Mutating a nanobody against a Hyphomicrobiales putative transcriptional regulator

The target is a putative transcriptional regulator from Hyphomicrobiales.

Target sequence: MMRATTMKMARAGLGWGVRELAERAGVTANTITRIENGADAKKSTMDAIQAALEQGAPDENGRWRFAEFISPDGVRIVEGGVAPPDE

Starting nanobody, numbered sequentially along the chain: EVQLVESGGGLVQPGGSLRLSCAASGFTLSNLVMSWVRQAPGKGLEWIGRIYPGGKPKYNPSLKSLVTISRDNSKNTLYLQMNSLRAEDTATYYCATNVRPSPDSPARIYWGQGTTVTVSS

Structure prediction before any mutation:
């Protein structure tokens, strides 16, 4: 399960501000800030945030970076999707 | 299964407009960040923009004045409207996402087959 500290590490590793993560997770920026400051959150909210971090998206150079959470307290930034498949 | 199919490409004159479609199946696209990218001949991939689950788009600043990303959730379809097209916009255009194909599967990156836009007189 993602913790608030690994959430912040993943967001920073991806280069995302609070508002960016909020947009991707479909929550408010205030929600992200409160969780990172130690507030409790519903499982559904934590699941949405974790899914957003795991989804990632292409950066300006077309490289896809996303978070991979490593039990119990780890996270790494993974790069995938380097090129579309050939026809 | 998860599938993305782009369509709407073709030959267009400079200054013209074109709308590309990306039909998604095997998942609900409004729950995910969906992205458009392109690749011009002999060039690397260039990100065009994305649309967030809330419906807000974000664009590559160099392309912002030329493109609009939207979606139709009832058709599970993503759109790219392009205006004032130039020769340098000639490229293969792809939609892409990262999604779990089933609840027990890891997320995978899916690309469409691409649709080719040629801007030429």
């Amino acid at each position: 399960m993602m913790r608030a500290t690994t959430m912040k590490m993943a967001r920073a590793g991806l280069g995302w501000g609070v508002r960016e993560l909020a947009e991707r997770a479909g929550v408010t920026a205030n929600t992200i800030t409160r969780i990172e400051n130690g507030a409790d959150a519903k499982k559904s909210t934590m699941d949405a945030i974790q899914a957003a971090l795991e989804q990632g998206a292409p950066d300006e150079n077309g490289r896809w970076r996303f978070a991979e959470f490593i039990s119990p307290d780890g996270v790494r930034i993974v790069e995938g999707g380097v090129a579309p498949p050939d026809e | 299964e998860v599938q993305l199919v782009e369509s709407g490409g073709g030959l267009v004159q400079p200054g013209g407009s074109l709308r590309l479609s990306c039909a998604a199946s095997g998942f609900t696209l409004s729950n995910l960040v969906m992205s458009w990218v392109r690749q011009a001949p002999g060039k690397g991939l260039e990100w065009i923009g994305r649309i967030y689950p809330g419906g807000k788009p974000k664009y590559n600043p160099s392309l912002k004045s030329l493109v609009t990303i939207s979606r139709d959730n009832s058709k599970n379809t993503l759109y790219l409207q392009m205006n004032s097209l130039r020769a340098e916009d000639t490229a293969t255009y792809y939609c892409a996402t990262n999604v779990r194909p089933s609840p027990d599967s890891p997320a995978r990156i899916y690309w469409g087959q691409g649709t080719t836009v040629t801007v030429s007189s």

All structures and outcomes here come from computational prediction, and none has been measured in an experiment.

What does the mutation G54→H do in the binder's CDR2?

Result: The candidate is a poorer predicted binder than the starting design, which remains the reference. G54 has no stable target contact, and the histidine variant cannot be placed reliably, so contacts offer no explanation.

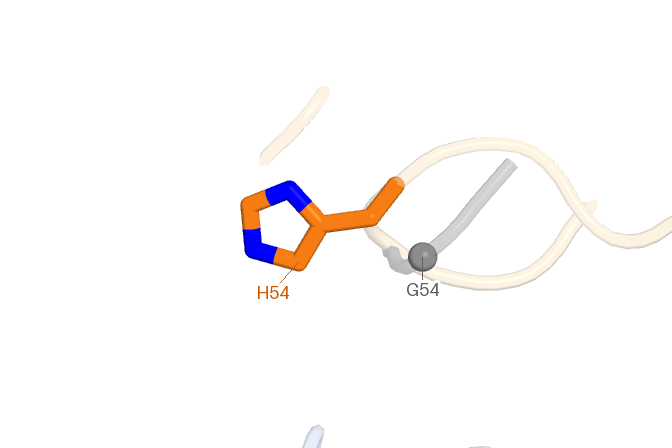
G54→H overlaid on the reference pose, with the old residue gray, the new one orange and no target residue (otherwise blue) near enough to show. In every panel, a dashed line is a polar contact in that particular model; only those that persist from model to model count as bonds in the text.

How does A107→R in CDR3 fare?

Result: The predicted effect is positive, and this candidate becomes the reference. Alanine makes no lasting contact, whereas arginine lies against target E54 and Q55 and hydrogen-bonds to the E54 backbone. Its length and positive charge plausibly suit this acidic spot.

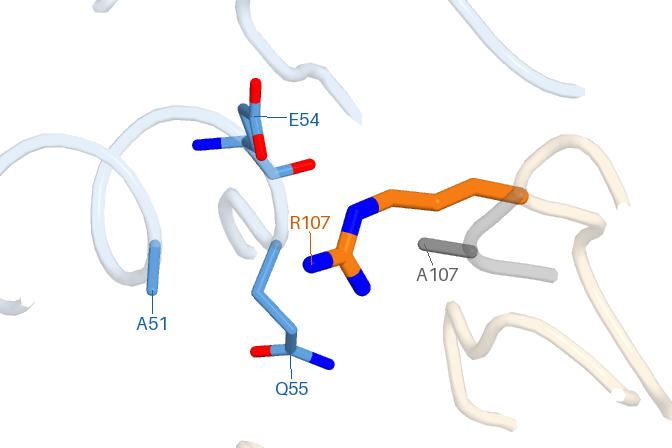
A107→R beside target A51, E54 and Q55.

What happens with Y52→F/R107→Y/I109→F?

Result: This is a poorer predicted binder. Without its hydroxyl, binder position 52 loses a hydrogen bond to target E20. Y107 still touches target E54 and Q55 but lacks the backbone bond, while F109 keeps target W64 and trades G80 for G81 and V82. The lost bonds may matter, but no single mutation can be blamed.

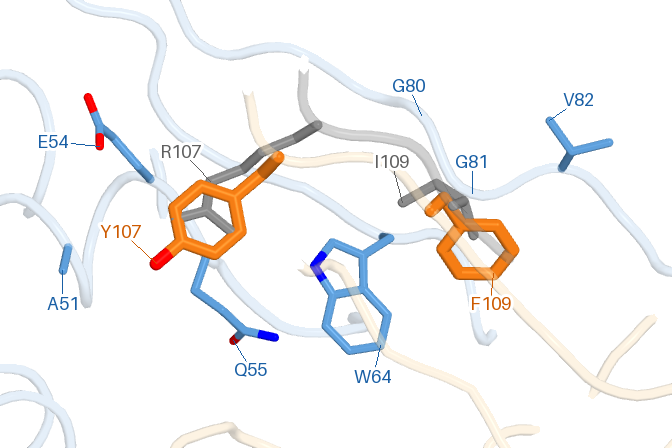
R107→Y and I109→F near target E54, Q55, W64 and G80 to V82.

What about V33→L in CDR1?

Result: The predicted effect is negative. Leucine keeps the backbone hydrogen bond to target Q55 and the contacts with A57 and W64, but exchanges R24 for P58. The longer side chain may fit this space less well.

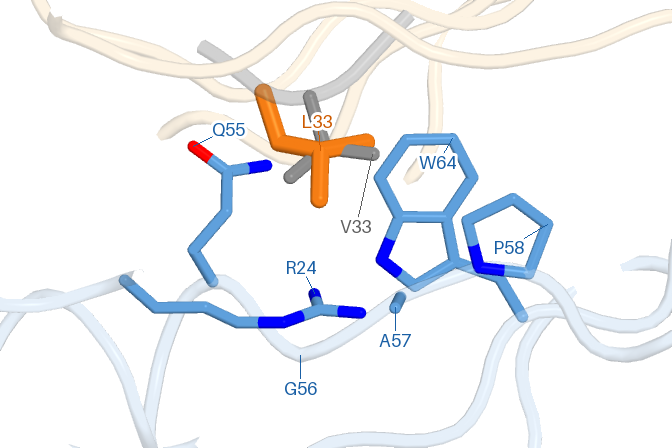
V33→L among target R24, Q55, A57, P58 and W64.

How does T97→Q in CDR3 compare?

Result: It gives a far poorer predicted binder. Threonine hydrogen-bonds to target Q55, and with glutamine the model finds no dependable arrangement. Extra length may disrupt that bond, though this is conjecture.

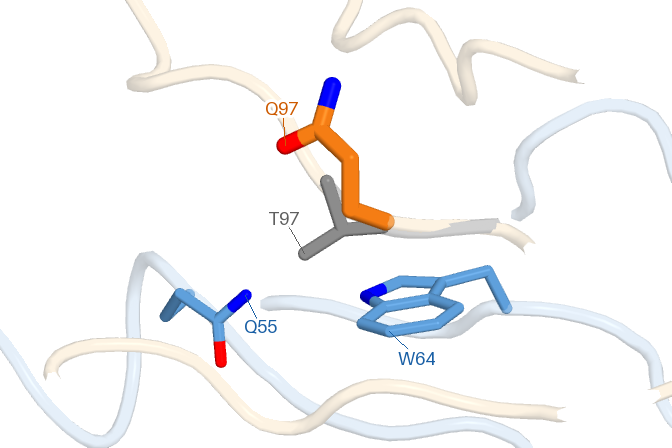
T97→Q overlaid on the reference pose, with target Q55 and W64.

What follows from K56→P in CDR2?

Result: The effect on predicted binding is negative. Lysine forms a salt bridge with target E23, which proline only grazes. Either the missing charge or a stiffer loop could be responsible.

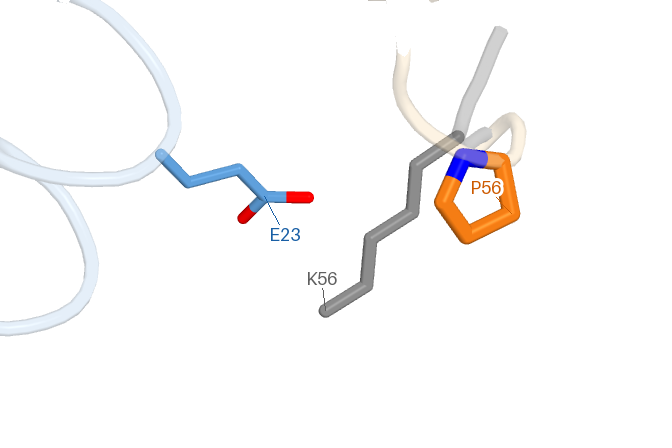
K56→P next to target E23.

What does V33→E do?

Result: The predicted effect is strongly negative. Valine nestles among target R24, Q55, A57 and W64, while the glutamate variant has no trustworthy pose. A longer, charged side chain probably sits badly in these partly nonpolar surroundings.

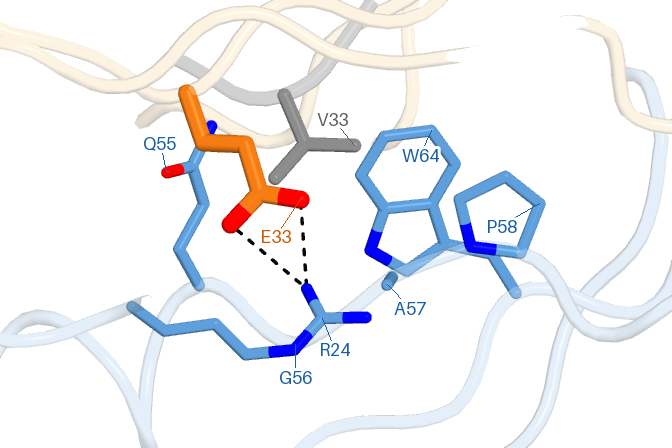
V33→E with target R24, Q55, A57, P58 and W64.

How does S35→Y in CDR1 fare?

Result: This candidate is a far better predicted binder and becomes the reference, retaining R107. Like serine, tyrosine touches target P58 and W64, but it also hydrogen-bonds to R24. The ring probably fills space while carrying its hydroxyl within reach of the arginine. Nearby, binder W47 gains a bond to the target D59 backbone, and binder V33 gives up some packing.

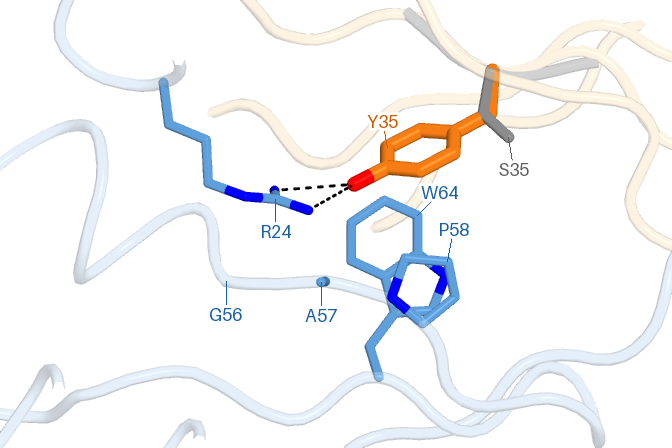
S35→Y with target R24, P58 and W64, the earlier binder overlaid on the candidate's pose.

And Y35→L at the same position?

Result: Leucine makes a far poorer predicted binder. It still meets target P58 and W64 but cannot hydrogen-bond to R24, and binder W47 loses its hold on target P58 and D59. Hydrophobic bulk alone appears insufficient here.

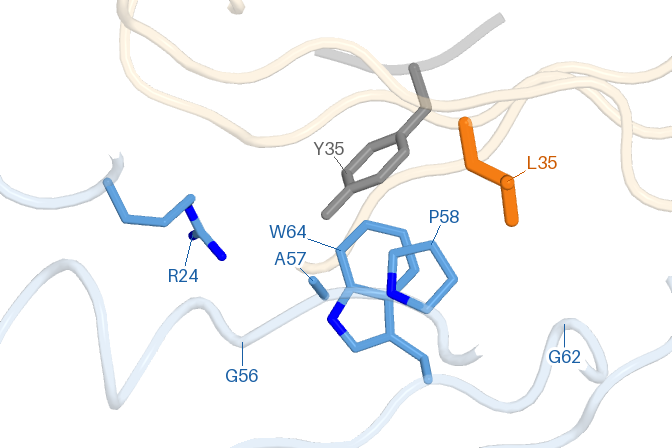
Y35→L among target R24, P58, G62 and W64.

What happens with L32→A in CDR1?

Result: The predicted effect is large and negative. Leucine rests against target Q55, while alanine has no consistent partner. Binder V33 also loses its backbone bond to that glutamine, suggesting that the cost comes partly from a shifted loop.

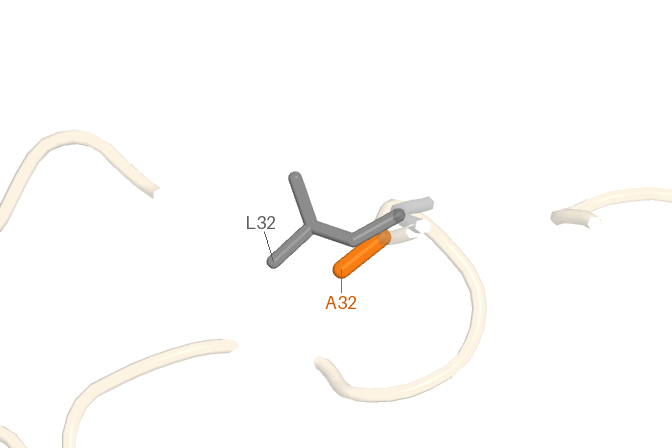
L32→A, the earlier binder overlaid on the candidate's pose, with no target residue close enough to draw.

How does R50→E in CDR2 compare?

Result: The candidate is a far poorer predicted binder. Arginine pairs with target E20 but sits near the like-charged R24. Glutamate forms a salt bridge with R24 instead, yet binder Y52 loses its bond to target E20, and binder W47 parts from target P58 and D59. One attractive charge pair apparently cannot offset the wider disturbance.

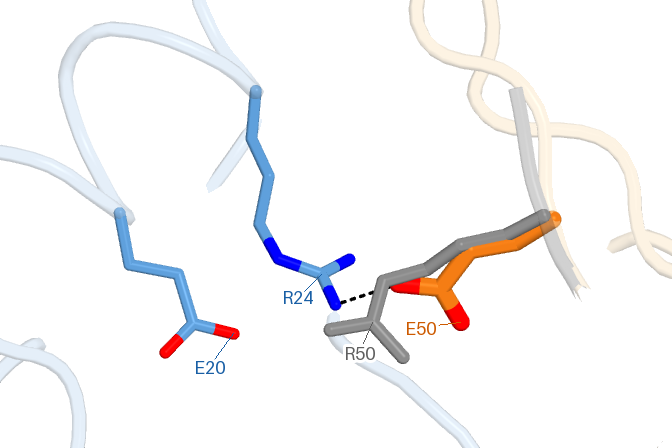
R50→E with target E20 and R24.

What does N31→K/G54→H/K58→S do?

Result: Together the mutations have a negative predicted effect. Binder position 31 has no regular contact before or after, H54 now touches target E23, and S58 drops lysine's marginal contact with target E20. These small changes do not explain the decline.

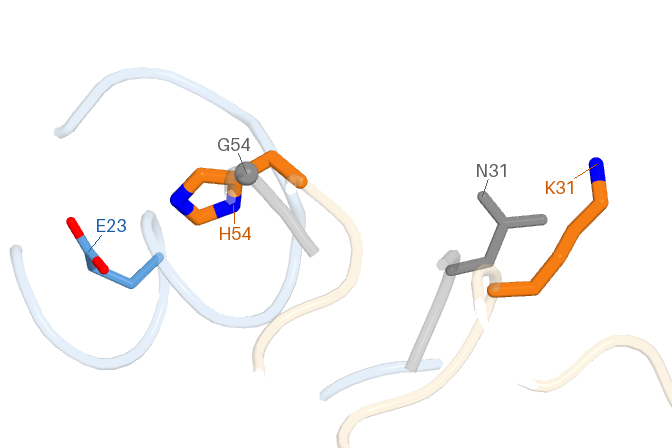
G54→H and N31→K, shown with target E23.

What about L32→N/G54→H/I109→V?

Result: This is a better predicted binder, and all three mutations pass into the reference. N32 only brushes target Q55, although binder N31 gains a backbone bond to it. H54, unlike glycine, bonds to the target E23 backbone and lies against G26. V109 keeps target W64 and lets go of G80. Binder R50 and Y52 lose their bonds to target E20, so those seem dispensable here. The credit belongs to the combination, especially as H54 also appears in poorer candidates.

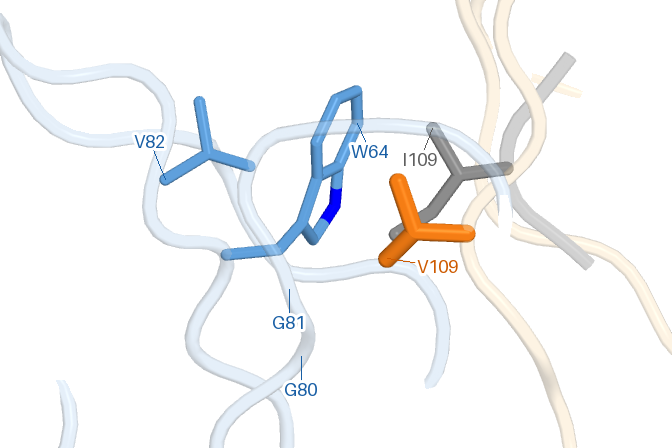
I109→V near target W64, G80, G81 and V82.

How does N98→L in CDR3 fare?

Result: Predicted binding is about the same, and the reference keeps N98. Asparagine bonds to the backbones of target E54 and Q55. Leucine loses the E54 bond but has a backbone bond to Q55 and still lies against W64 and F66. Nonpolar packing may make up the difference.

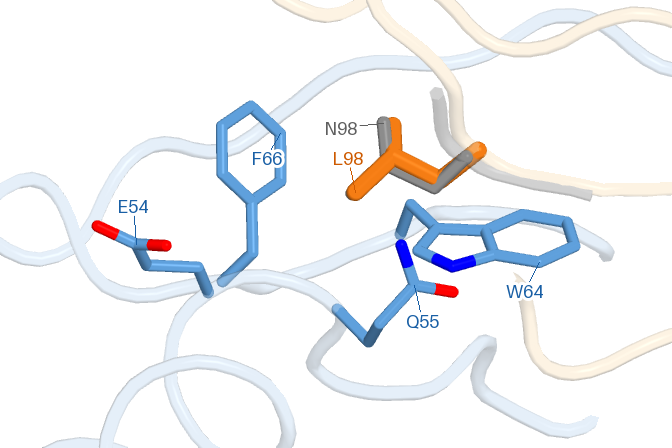
N98→L among target E54, Q55, W64 and F66.

What follows from P101→S in CDR3?

Result: The predicted effect is neutral, so the reference stands. Neither residue engages the target steadily, which probably explains the tolerance.

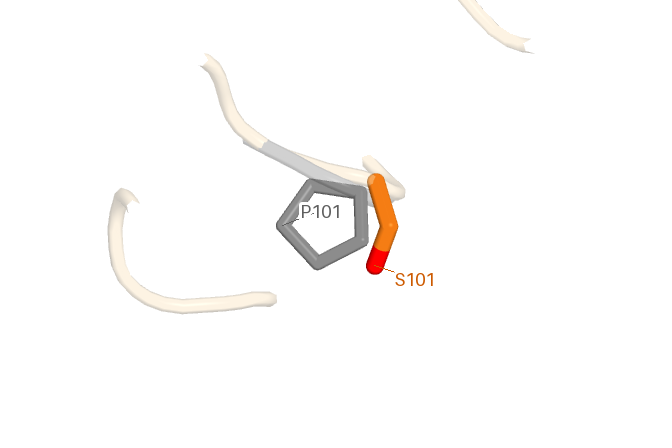
P101→S, with no target residue near enough to show.

What does K56→S do?

Result: Serine gives a poorer predicted binder. In this reference K56 no longer has a persistent target contact, and serine makes none either. Direct contacts leave the result unexplained, so the earlier salt bridge cannot be the whole reason lysine is preferred.

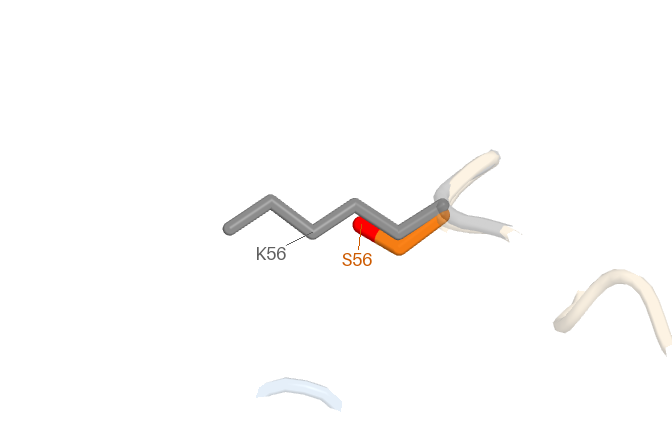
K56→S, with no target residue within drawing range.

How does L29→I in CDR1 compare?

Result: Predicted binding is essentially unchanged, and the mutation is not kept. Neither of these similar side chains holds on to the target. Binder A96 loses contact with target W64 at no evident cost.

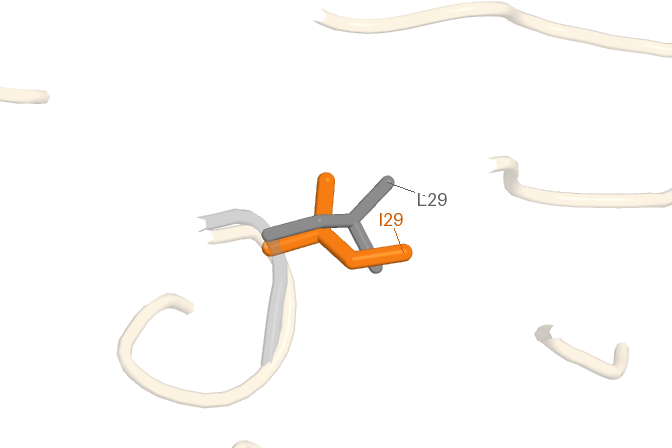
L29→I, with no target residue close enough to appear.

The best design carries L32→N/S35→Y/G54→H/A107→R/I109→V. It is a far better predicted binder than the start, with a confidently modelled interface.

Final sequence: EVQLVESGGGLVQPGGSLRLSCAASGFTLSNNVMYWVRQAPGKGLEWIGRIYPHGKPKYNPSLKSLVTISRDNSKNTLYLQMNSLRAEDTATYYCATNVRPSPDSPRRVYWGQGTTVTVSS

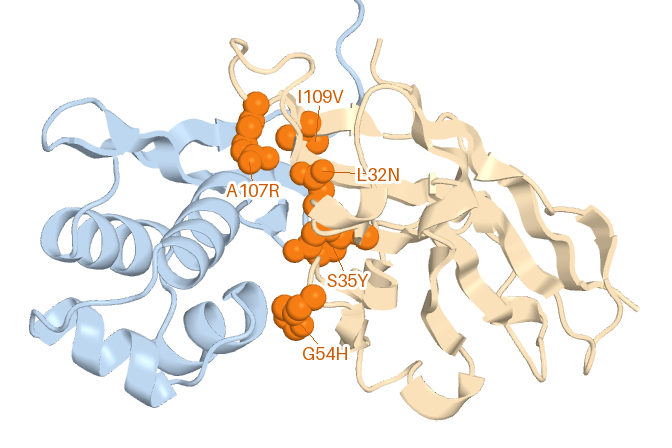
The final complex, with the target pale blue, the binder pale orange and side chains that differ from the start as orange spheres.

The predictions favor a binder that covers target P58 and W64 and makes hydrogen bonds around them. The clearest preferences are tyrosine at binder position 35, combining packing with a bond to target R24, and arginine at 107, which ends in a salt bridge with target E54. Around target Q55, they favor the binder's compact V33 and T97, supported by CDR1 backbone bonds, while position 98 accepts asparagine or leucine. Binder H54, beside target E23, is favored only as tested with N32 and V109. The framework's W47 and W111, never mutated, add aromatic packing against target P58 and V82 to P84 respectively.

In the binder, the predictions argue against longer or acidic residues at 33, leucine at 35, alanine at 32, glutamine at 97, charge reversal at 50, and proline or serine in place of K56. The swaps tried at 29 and 101, outside the contact surface, offer no predicted gain.